# A nanobody interface on a HicA-related protein

An arginine stands out as the only charged residue in the site studied here, a surface of a HicA-related toxin-antitoxin protein from Hyphomicrobiales. It lies on a helix beside a largely nonpolar loop. The binder was a 126-residue nanobody, and both chains are numbered sequentially, without an antibody numbering scheme. All structures and changes in binding described here were computed, not measured.

Target sequence: MPLPGEDAGAPVPMSSKRLEKMRTNPRNDWTIEDIVKVCRDLGMNCHRPSSGSHYTVSSGFLVGALTVPYKRPIKPVYIRQLVSLADAHVRASSGGAGE

Starting nanobody: DVQLVESGGGLVQAGGSLRVSCAASGRISSDYIMGWFRQAPGKEREFVAAISLGLGLTYYADSVKGRFTISRDSAKNTVYLQMNSLKPEDTAVYYCAAFKGNFISKSGRADRYDYWGQGTQVTVSS

The two are predicted to dock like this:
Amino acid sequence: MPLPGEDAGAPVPMSSKRLEKMRTNPRNDWTIEDIVKVCRDLGMNCHRPSSGSHYTVSSGFLVGALTVPYKRPIKPVYIRQLVSLADAHVRASSGGAGE
Amino acid sequence: DVQLVESGGGLVQAGGSLRVSCAASGRISSDYIMGWFRQAPGKEREFVAAISLGLGLTYYADSVKGRFTISRDSAKNTVYLQMNSLKPEDTAVYYCAAFKGNFISKSGRADRYDYWGQGTQVTVSS
């Protein structure tokens, strides 16, 4: 919530062409690098633990996180979950300012 | 379409407990968020708690943390709000709400919820 005198620009539309391709074709040969790029584009957190075979994807606006195995190709269930998280993230970030 | 019916409201003394229920029917599935809002006379409707039906995630307003517990009976498409250590300030009409999604927004905004029940009155006497 920005206060008077703080630099609070208008919400920037967040989009990712890669996310839209994931939405339409979750069965494509998606990799963990594709997920990292989506997270960067949208401002979501994407973290690799020091050990293990998965990434954690989360949003500062939402409760919870996804655990995504990084073995290629990423199974479609995780791509659909990522799309769902990303949609919720964008919706939450665009509506949170100035309330 | 999704239909929500609340029940279990009533009168209870301060410090007491009450459980309200929300039965969901229609096109509801595991990709829904269900939650509770409340509205006291002369006040705006405020977020109380939410649960992700598919993920089991829960989130609570600060005013109810530690006192209220949201839960689900997956066999019955029913969501519960267990309200303990009730205070007169908890007096309100409690509304069940839902929308299609898998993640709960921390903002608690009512305009994010597409489906609403009719409400159930909870009155906490001192």

In the starting model, the binder's CDR3 loop formed backbone hydrogen bonds from Ile104 and Lys106 to target Val63 and Phe61, while its Phe103 lay between the target's loop and helix. Binder Leu57 and Tyr59, in CDR2, rested on target Val63. Each step mutated the template, meaning the best design so far, and was compared with it. All mutated positions belong to the binder.

## CDR3 between the loop and the helix

The first step changed serine 105 to phenylalanine in CDR3, and the variant was predicted to bind more strongly than the template. Serine had only grazed the target, whereas the ring packed against target Leu62, Arg91 and Ala92, probably burying nonpolar surface that serine was too small to cover. This variant became the template.

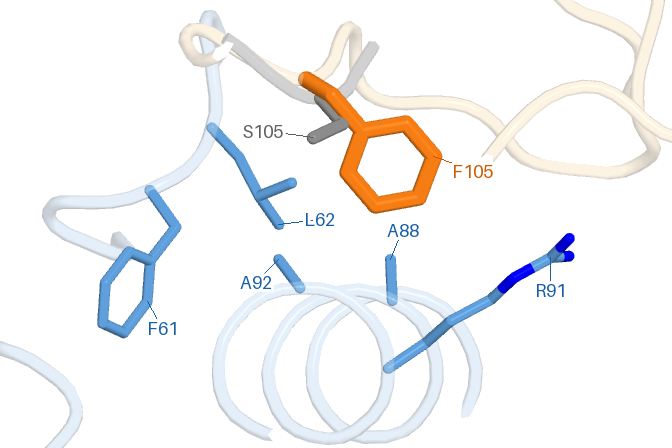
Serine 105 to phenylalanine near target Leu62, Arg91 and Ala92, with the old side chain gray, the new one orange and target residues blue. Only one of the repeated predictions is pictured each time, with dashes for its possible hydrogen bonds; the text counts only contacts that most of the models share.

With leucine 57 to tyrosine in CDR2 and phenylalanine 105 to tyrosine, the predicted strength of binding grew. Tyr57 kept leucine's contact with target Gly64 and added a hydrogen bond to the Ala65 backbone. Tyr105 held on to target Leu62 and Ala92 but no longer packed on Arg91. The new bond was a plausible, though unisolated, source of the gain, and both mutations were carried forward.

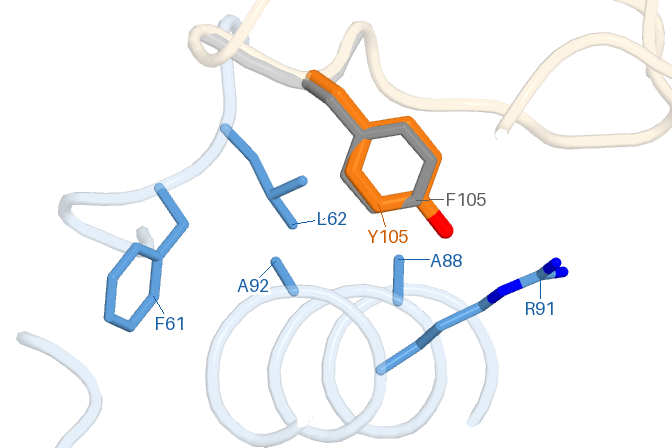
Phenylalanine 105 to tyrosine, with target Leu62, Arg91 and Ala92.

Computed affinity following phenylalanine 103 to tyrosine and tyrosine 105 to lysine turned out far lower. Phe103 had packed on target Leu62, Gly64, Ala65 and Leu85, but the variant could not be placed with confidence. Either a hydroxyl or a charge may have been costly on this nonpolar surface. The template was kept.

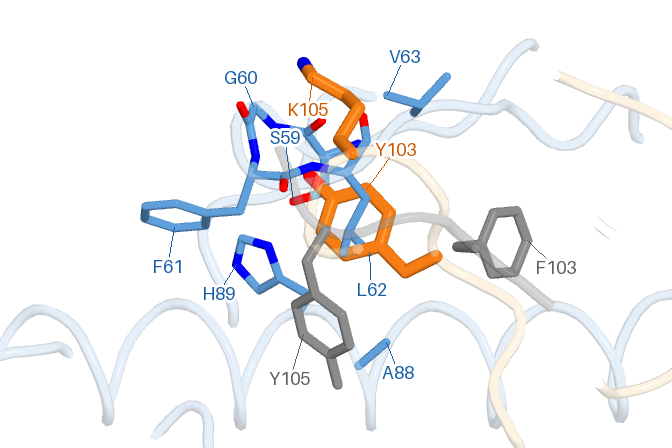
Phenylalanine 103 to tyrosine and tyrosine 105 to lysine, overlaid on the template's pose near target Leu62 and Ala88.

The variant combining tyrosine 59 to arginine with phenylalanine 103 to alanine was expected to bind much more weakly than the template. No reliable pose emerged. It lacked both the ring on target Val63 and the ring between Leu62 and Leu85, so lost hydrophobic packing was a likely cause.

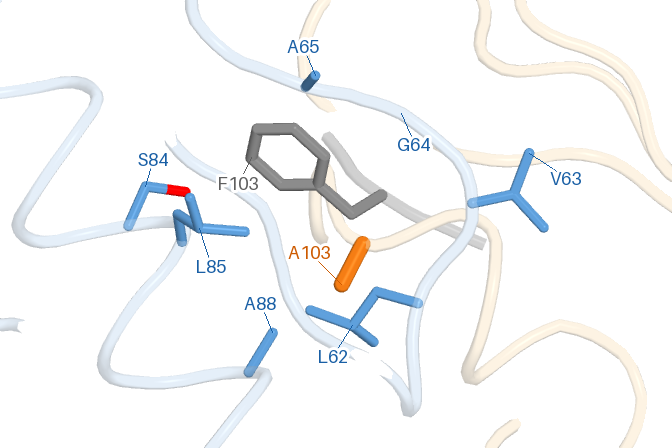
Phenylalanine 103 to alanine, overlaid on the template's pose near target Leu62 and Leu85.

## Target Arg91 and the edges of the site

For arginine 112 to glutamate, in CDR3, the modelled strength of binding shrank. Despite their like charges, binder Arg112 had packed against target Arg91 and hydrogen-bonded to its backbone. Glutamate barely reached it, so the charge reversal apparently gave up those contacts without gaining a salt bridge. Arginine was retained.

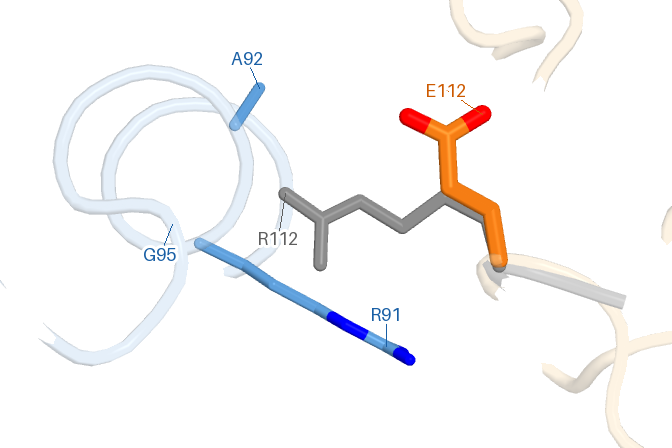
Arginine 112 to glutamate, with target Arg91, Ala92 and Gly95.

Predicted affinity turned out higher after leucine 55 to phenylalanine in CDR2, with phenylalanine 99 to glycine and tyrosine 105 to phenylalanine in CDR3. Phe105 added target Ala88 and Arg91 to the tyrosine's contacts, Phe55 only brushed Gln81, and position 99 stayed off the target. Binder Phe103 gained contact with target Ser84 as Asn102 lost its hydrogen bond there, and Arg109 replaced Arg112 in bonding to the target's Arg91 backbone. No single mutation could be credited, and all three entered the template.

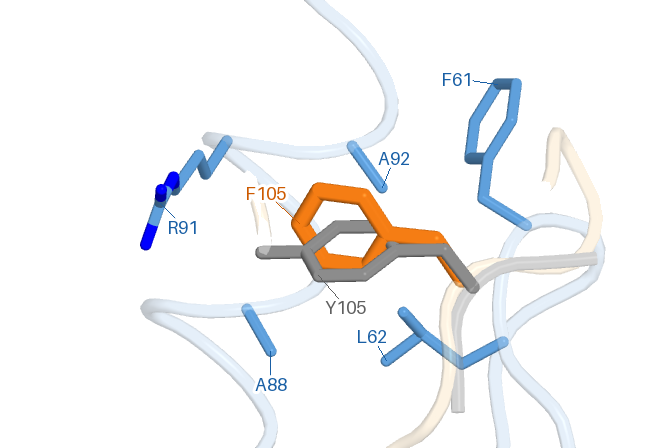
Tyrosine 105 to phenylalanine, with target Leu62, Ala88, Arg91 and Ala92.

A variant with methionine 34 to valine in CDR1, plus lysine 100 to arginine and asparagine 102 to leucine in CDR3, was predicted to bind on par with the template. None of the old residues had held a steady contact, and among the new ones only Leu102 skimmed target Gln81 and Ser84. The mutations were not adopted.

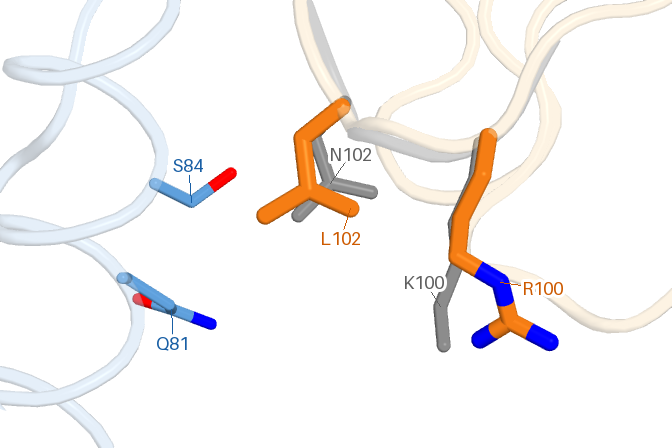
Asparagine 102 to leucine and lysine 100 to arginine, with target Gln81 and Ser84.

With phenylalanine 55 to histidine, tyrosine 57 to arginine and phenylalanine 103 to leucine, the computed strength of binding fell sharply. The pose became uncertain. Phe55 had scarcely touched the target, so the likelier causes were the loss of Tyr57 from target Gly64 and Ala65, or leucine's inability to cover what Phe103 had covered.

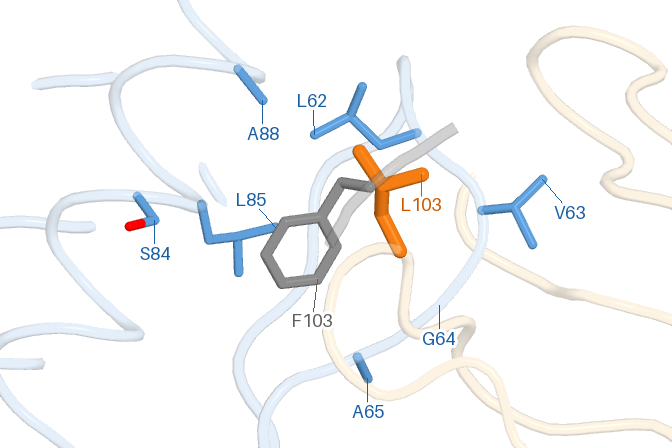
Phenylalanine 103 to leucine, with target Leu62, Ser84, Leu85 and Ala88.

Modelled affinity following glycine 54 to leucine in CDR2 and arginine 112 to glutamate came out about the same. Leu54 grazed target Gln81, and this time Glu112 formed a salt bridge with target Arg91. However, binder Arg109 and Asp111 lost hydrogen bonds to target Ala92 and Arg91, respectively, perhaps cancelling the benefit. The template stood.

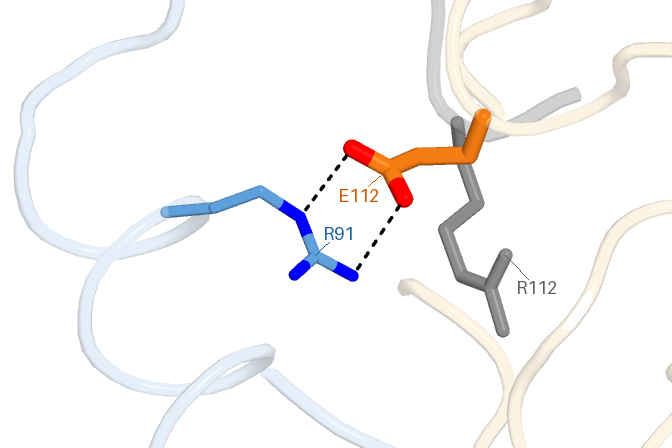
Arginine 112 to glutamate, with target Arg91.

The variant carrying tyrosine 59 to tryptophan, arginine 109 to glutamine and arginine 112 to threonine was expected to bind more weakly than the template. Trp59 still packed on target Val63, and Thr112 just touched Arg91. Binder Arg109 had bonded to the backbone of target Arg91 and Ala92 and lain against Gly95 and Gly96, whereas glutamine made no lasting contact. That loss may have outweighed a new salt bridge from binder Asp111 to target Arg91.

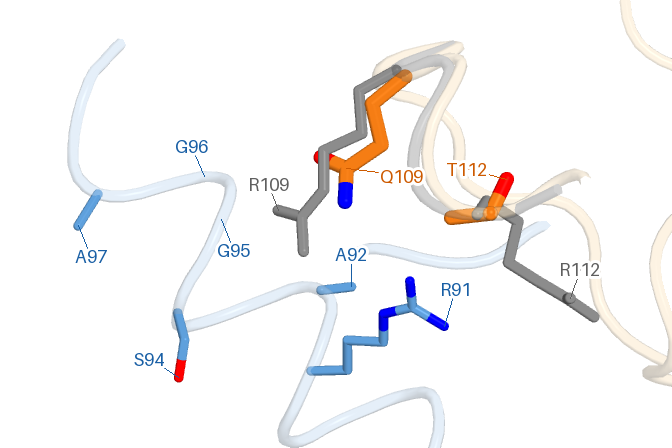
Arginine 109 to glutamine and arginine 112 to threonine, with target Arg91, Ala92, Gly95 and Gly96.

## Along the target loop from Gly60 to Ala65

For tyrosine 57 to leucine, asparagine 102 to threonine and phenylalanine 105 to arginine, the predicted strength of binding dropped steeply. Leu57 lacked the bond to target Ala65, Thr102 barely met Ser84, and Arg105 kept only Ala92 among the ring's partners. Binder Lys106 also lost its hold on target Gly60. A charged chain was probably a poor substitute for the ring on this patch.

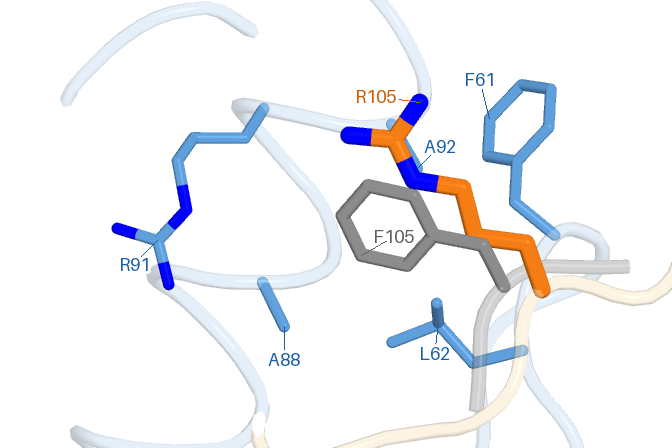
Phenylalanine 105 to arginine, with target Leu62, Ala88, Arg91 and Ala92.

Computed affinity after tyrosine 57 to serine, asparagine 102 to valine and arginine 112 to proline turned out much lower. The model gave no dependable placement. Serine offered a hydroxyl but presumably lacked tyrosine's reach to target Ala65, and proline may have distorted CDR3.

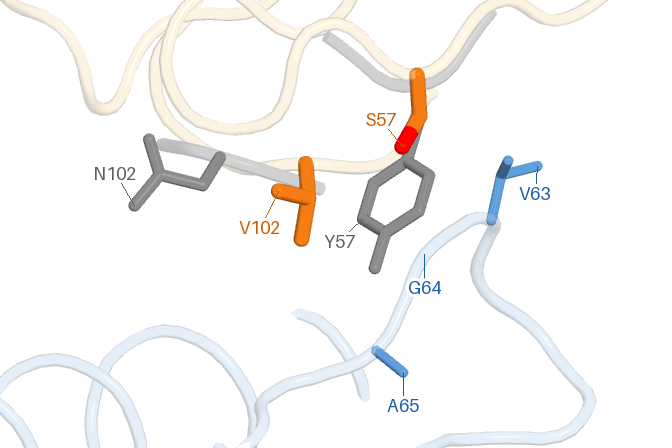
Tyrosine 57 to serine and asparagine 102 to valine, overlaid on the template's pose near target Gly64 and Ala65.

The variant with phenylalanine 105 to leucine and lysine 106 to isoleucine was predicted to bind far more weakly than the template. Its pose was unresolved. Lys106 had run along target residues 60 to 63 and bonded to the Gly60 backbone. Branched isoleucine probably could not do likewise, while leucine offered target Leu62 and Ala92 less surface than the ring.

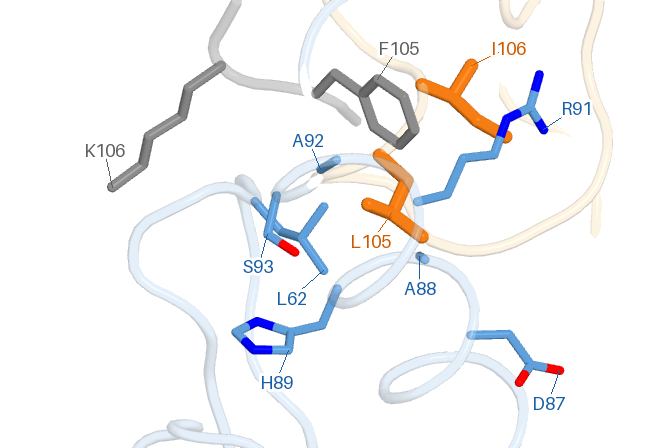
Phenylalanine 105 to leucine and lysine 106 to isoleucine, overlaid on the template's pose near target Leu62 and Ala92.

With tyrosine 59 to leucine and lysine 106 to glutamine, the expected strength of binding shrank greatly. Again no pose was trustworthy. Glutamine is polar but shorter than lysine and uncharged, which may have mattered at target Gly60, although the removal of the ring from target Val63 could also have been responsible.

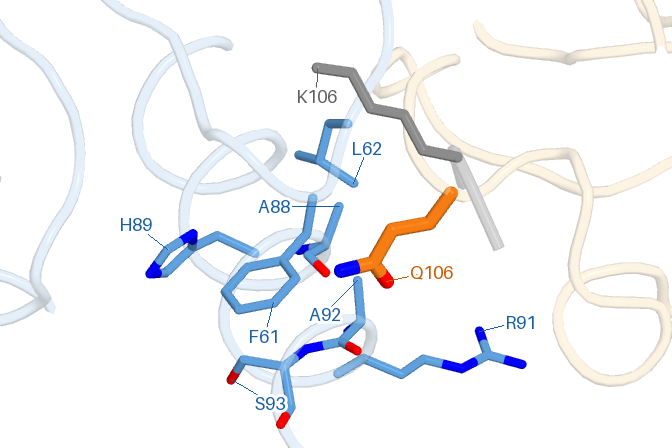
Lysine 106 to glutamine, overlaid on the template's pose near target Phe61 and Leu62.

Modelled affinity following tyrosine 59 to tryptophan, phenylalanine 103 to valine and isoleucine 104 to phenylalanine proved far lower. The variant could not be reliably positioned. Trp59 had earlier preserved the contact with target Val63, so suspicion fell on the small valine facing target Leu85, or on a bulky ring where Ile104 had paired with Val63.

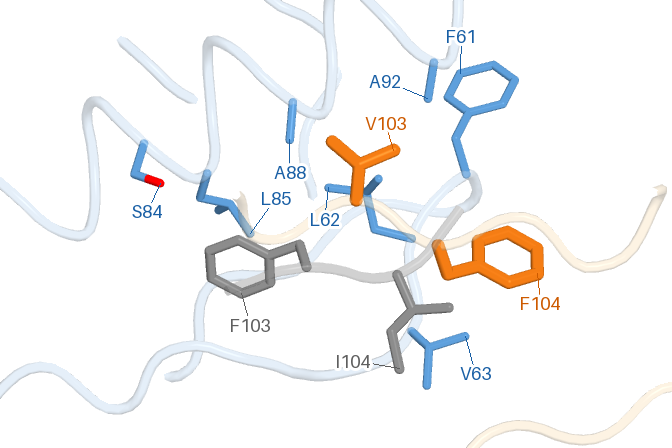
Phenylalanine 103 to valine and isoleucine 104 to phenylalanine, overlaid on the template's pose near target Val63 and Leu85.

The variant with tyrosine 57 to aspartate, aspartate 111 to glutamate and arginine 112 to methionine was expected to bind much less tightly than the template. Glu111 kept the backbone-mediated bond with target Arg91, and Met112 packed on that residue. Asp57, however, only grazed target Val63 and Gly64 and made no bond to Ala65. Binder Phe105 and Lys106 also lost contact with target Arg91 and Gly60, respectively, suggesting a broadly looser fit.

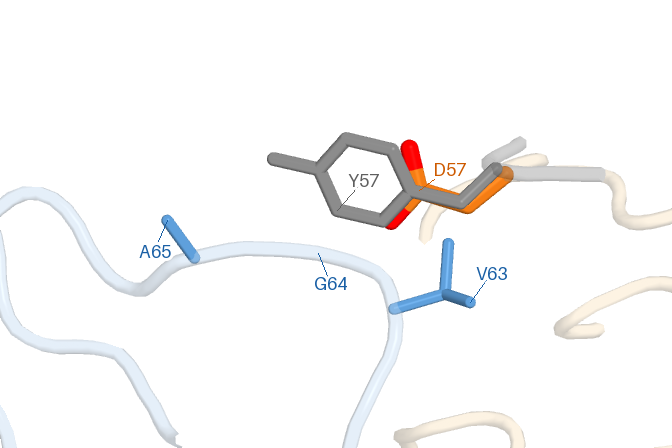
Tyrosine 57 to aspartate, with target Val63, Gly64 and Ala65.

## CDR3 against target Val63 and Leu85

For phenylalanine 103 to glutamate, isoleucine 104 to valine and arginine 112 to tyrosine, the computed strength of binding declined heavily. No convincing complex was obtained. Valine was a conservative replacement beside target Val63, whereas a carboxylate between target Leu62 and Leu85 would probably have been costly to bury.

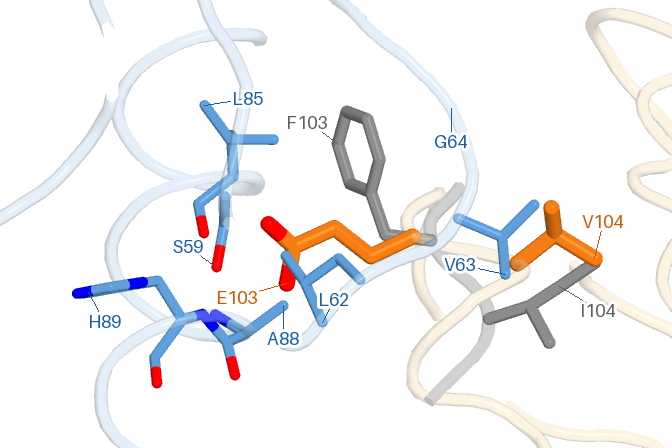
Phenylalanine 103 to glutamate and isoleucine 104 to valine, overlaid on the template's pose near target Leu62, Val63 and Leu85.

Predicted affinity after asparagine 102 to glycine, phenylalanine 103 to leucine and isoleucine 104 to threonine turned out far lower. The binding mode was left undefined. Leucine and threonine offered less nonpolar surface to target Leu85 and Val63, and glycine may have loosened CDR3.

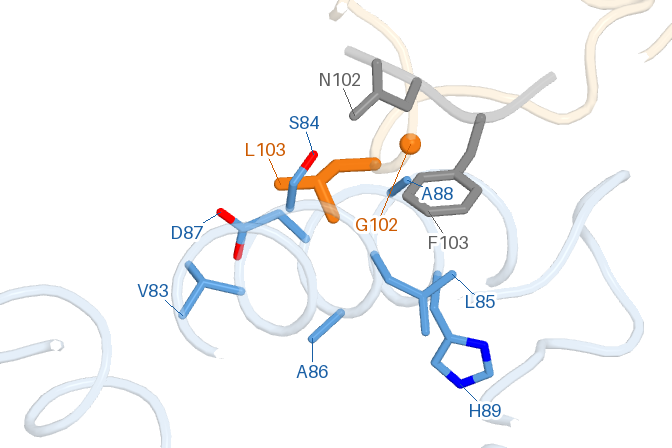
Phenylalanine 103 to leucine and asparagine 102 to glycine, overlaid on the template's pose near target Ser84, Leu85 and Ala88.

The variant with glycine 101 to arginine, asparagine 102 to phenylalanine and isoleucine 104 to tyrosine was predicted to bind far more weakly than the template. It too lacked a credible pose. Only Ile104 had held a steady contact, with target Val63, and three larger side chains may have disturbed that pairing, though the contacts could not settle this.

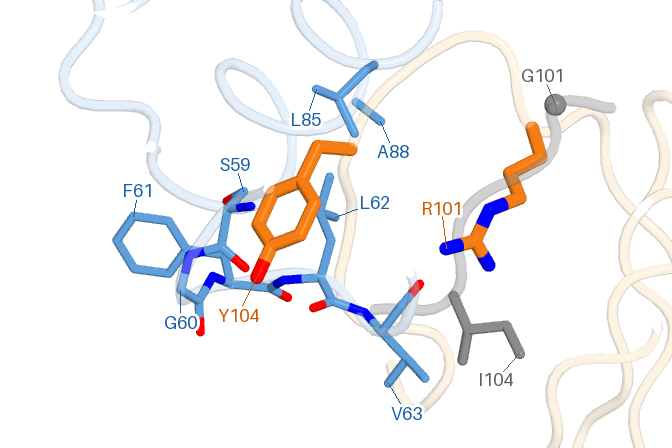
Isoleucine 104 to tyrosine and glycine 101 to arginine, overlaid on the template's pose near target Leu62 and Val63.

## The assembled interface

The best design was the template from the sixth step, which differed from the start by Phe55, Tyr57, Gly99 and Phe105. Its interface was modelled with confidence, and its predicted binding was far stronger than that of the starting nanobody.

Final sequence: DVQLVESGGGLVQAGGSLRVSCAASGRISSDYIMGWFRQAPGKEREFVAAISLGFGYTYYADSVKGRFTISRDSAKNTVYLQMNSLKPEDTAVYYCAAGKGNFIFKSGRADRYDYWGQGTQVTVSS

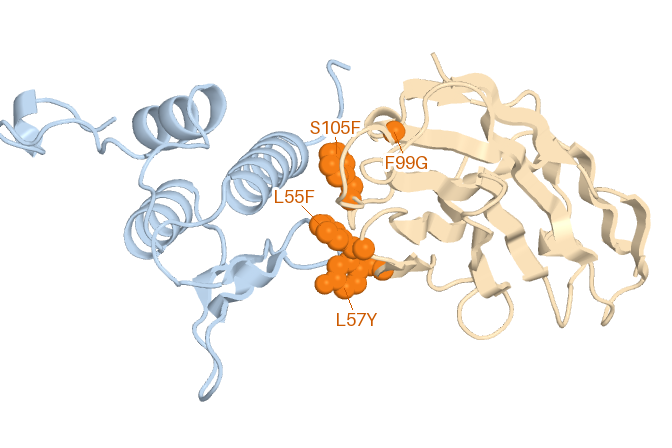
The final complex, with the target pale blue, the binder pale orange and side chains that differ from the start as orange spheres.

The predictions favored phenylalanine at binder positions 103 and 105, covering the nonpolar surface of target Leu62, Leu85, Ala88 and Ala92. Only the benefit of Phe105 over serine was shown in isolation, and tyrosine appeared tolerable there. Alongside these rings, they favored Ile104 and Lys106 pairing with the target loop's backbone, Tyr57 reaching target Ala65, an aromatic residue at 59 on target Val63, and a long hydrogen-bond donor such as Arg109 at the helix end.

They weighed against small, aliphatic or charged replacements for the rings, and against substituting Phe103, Ile104 or Lys106, although those mutations always came in combination. Pairing an acidic residue with target Arg91 brought no predicted gain. In these models, the target favored aromatic packing and hydrogen bonds to its backbone over charge complementarity.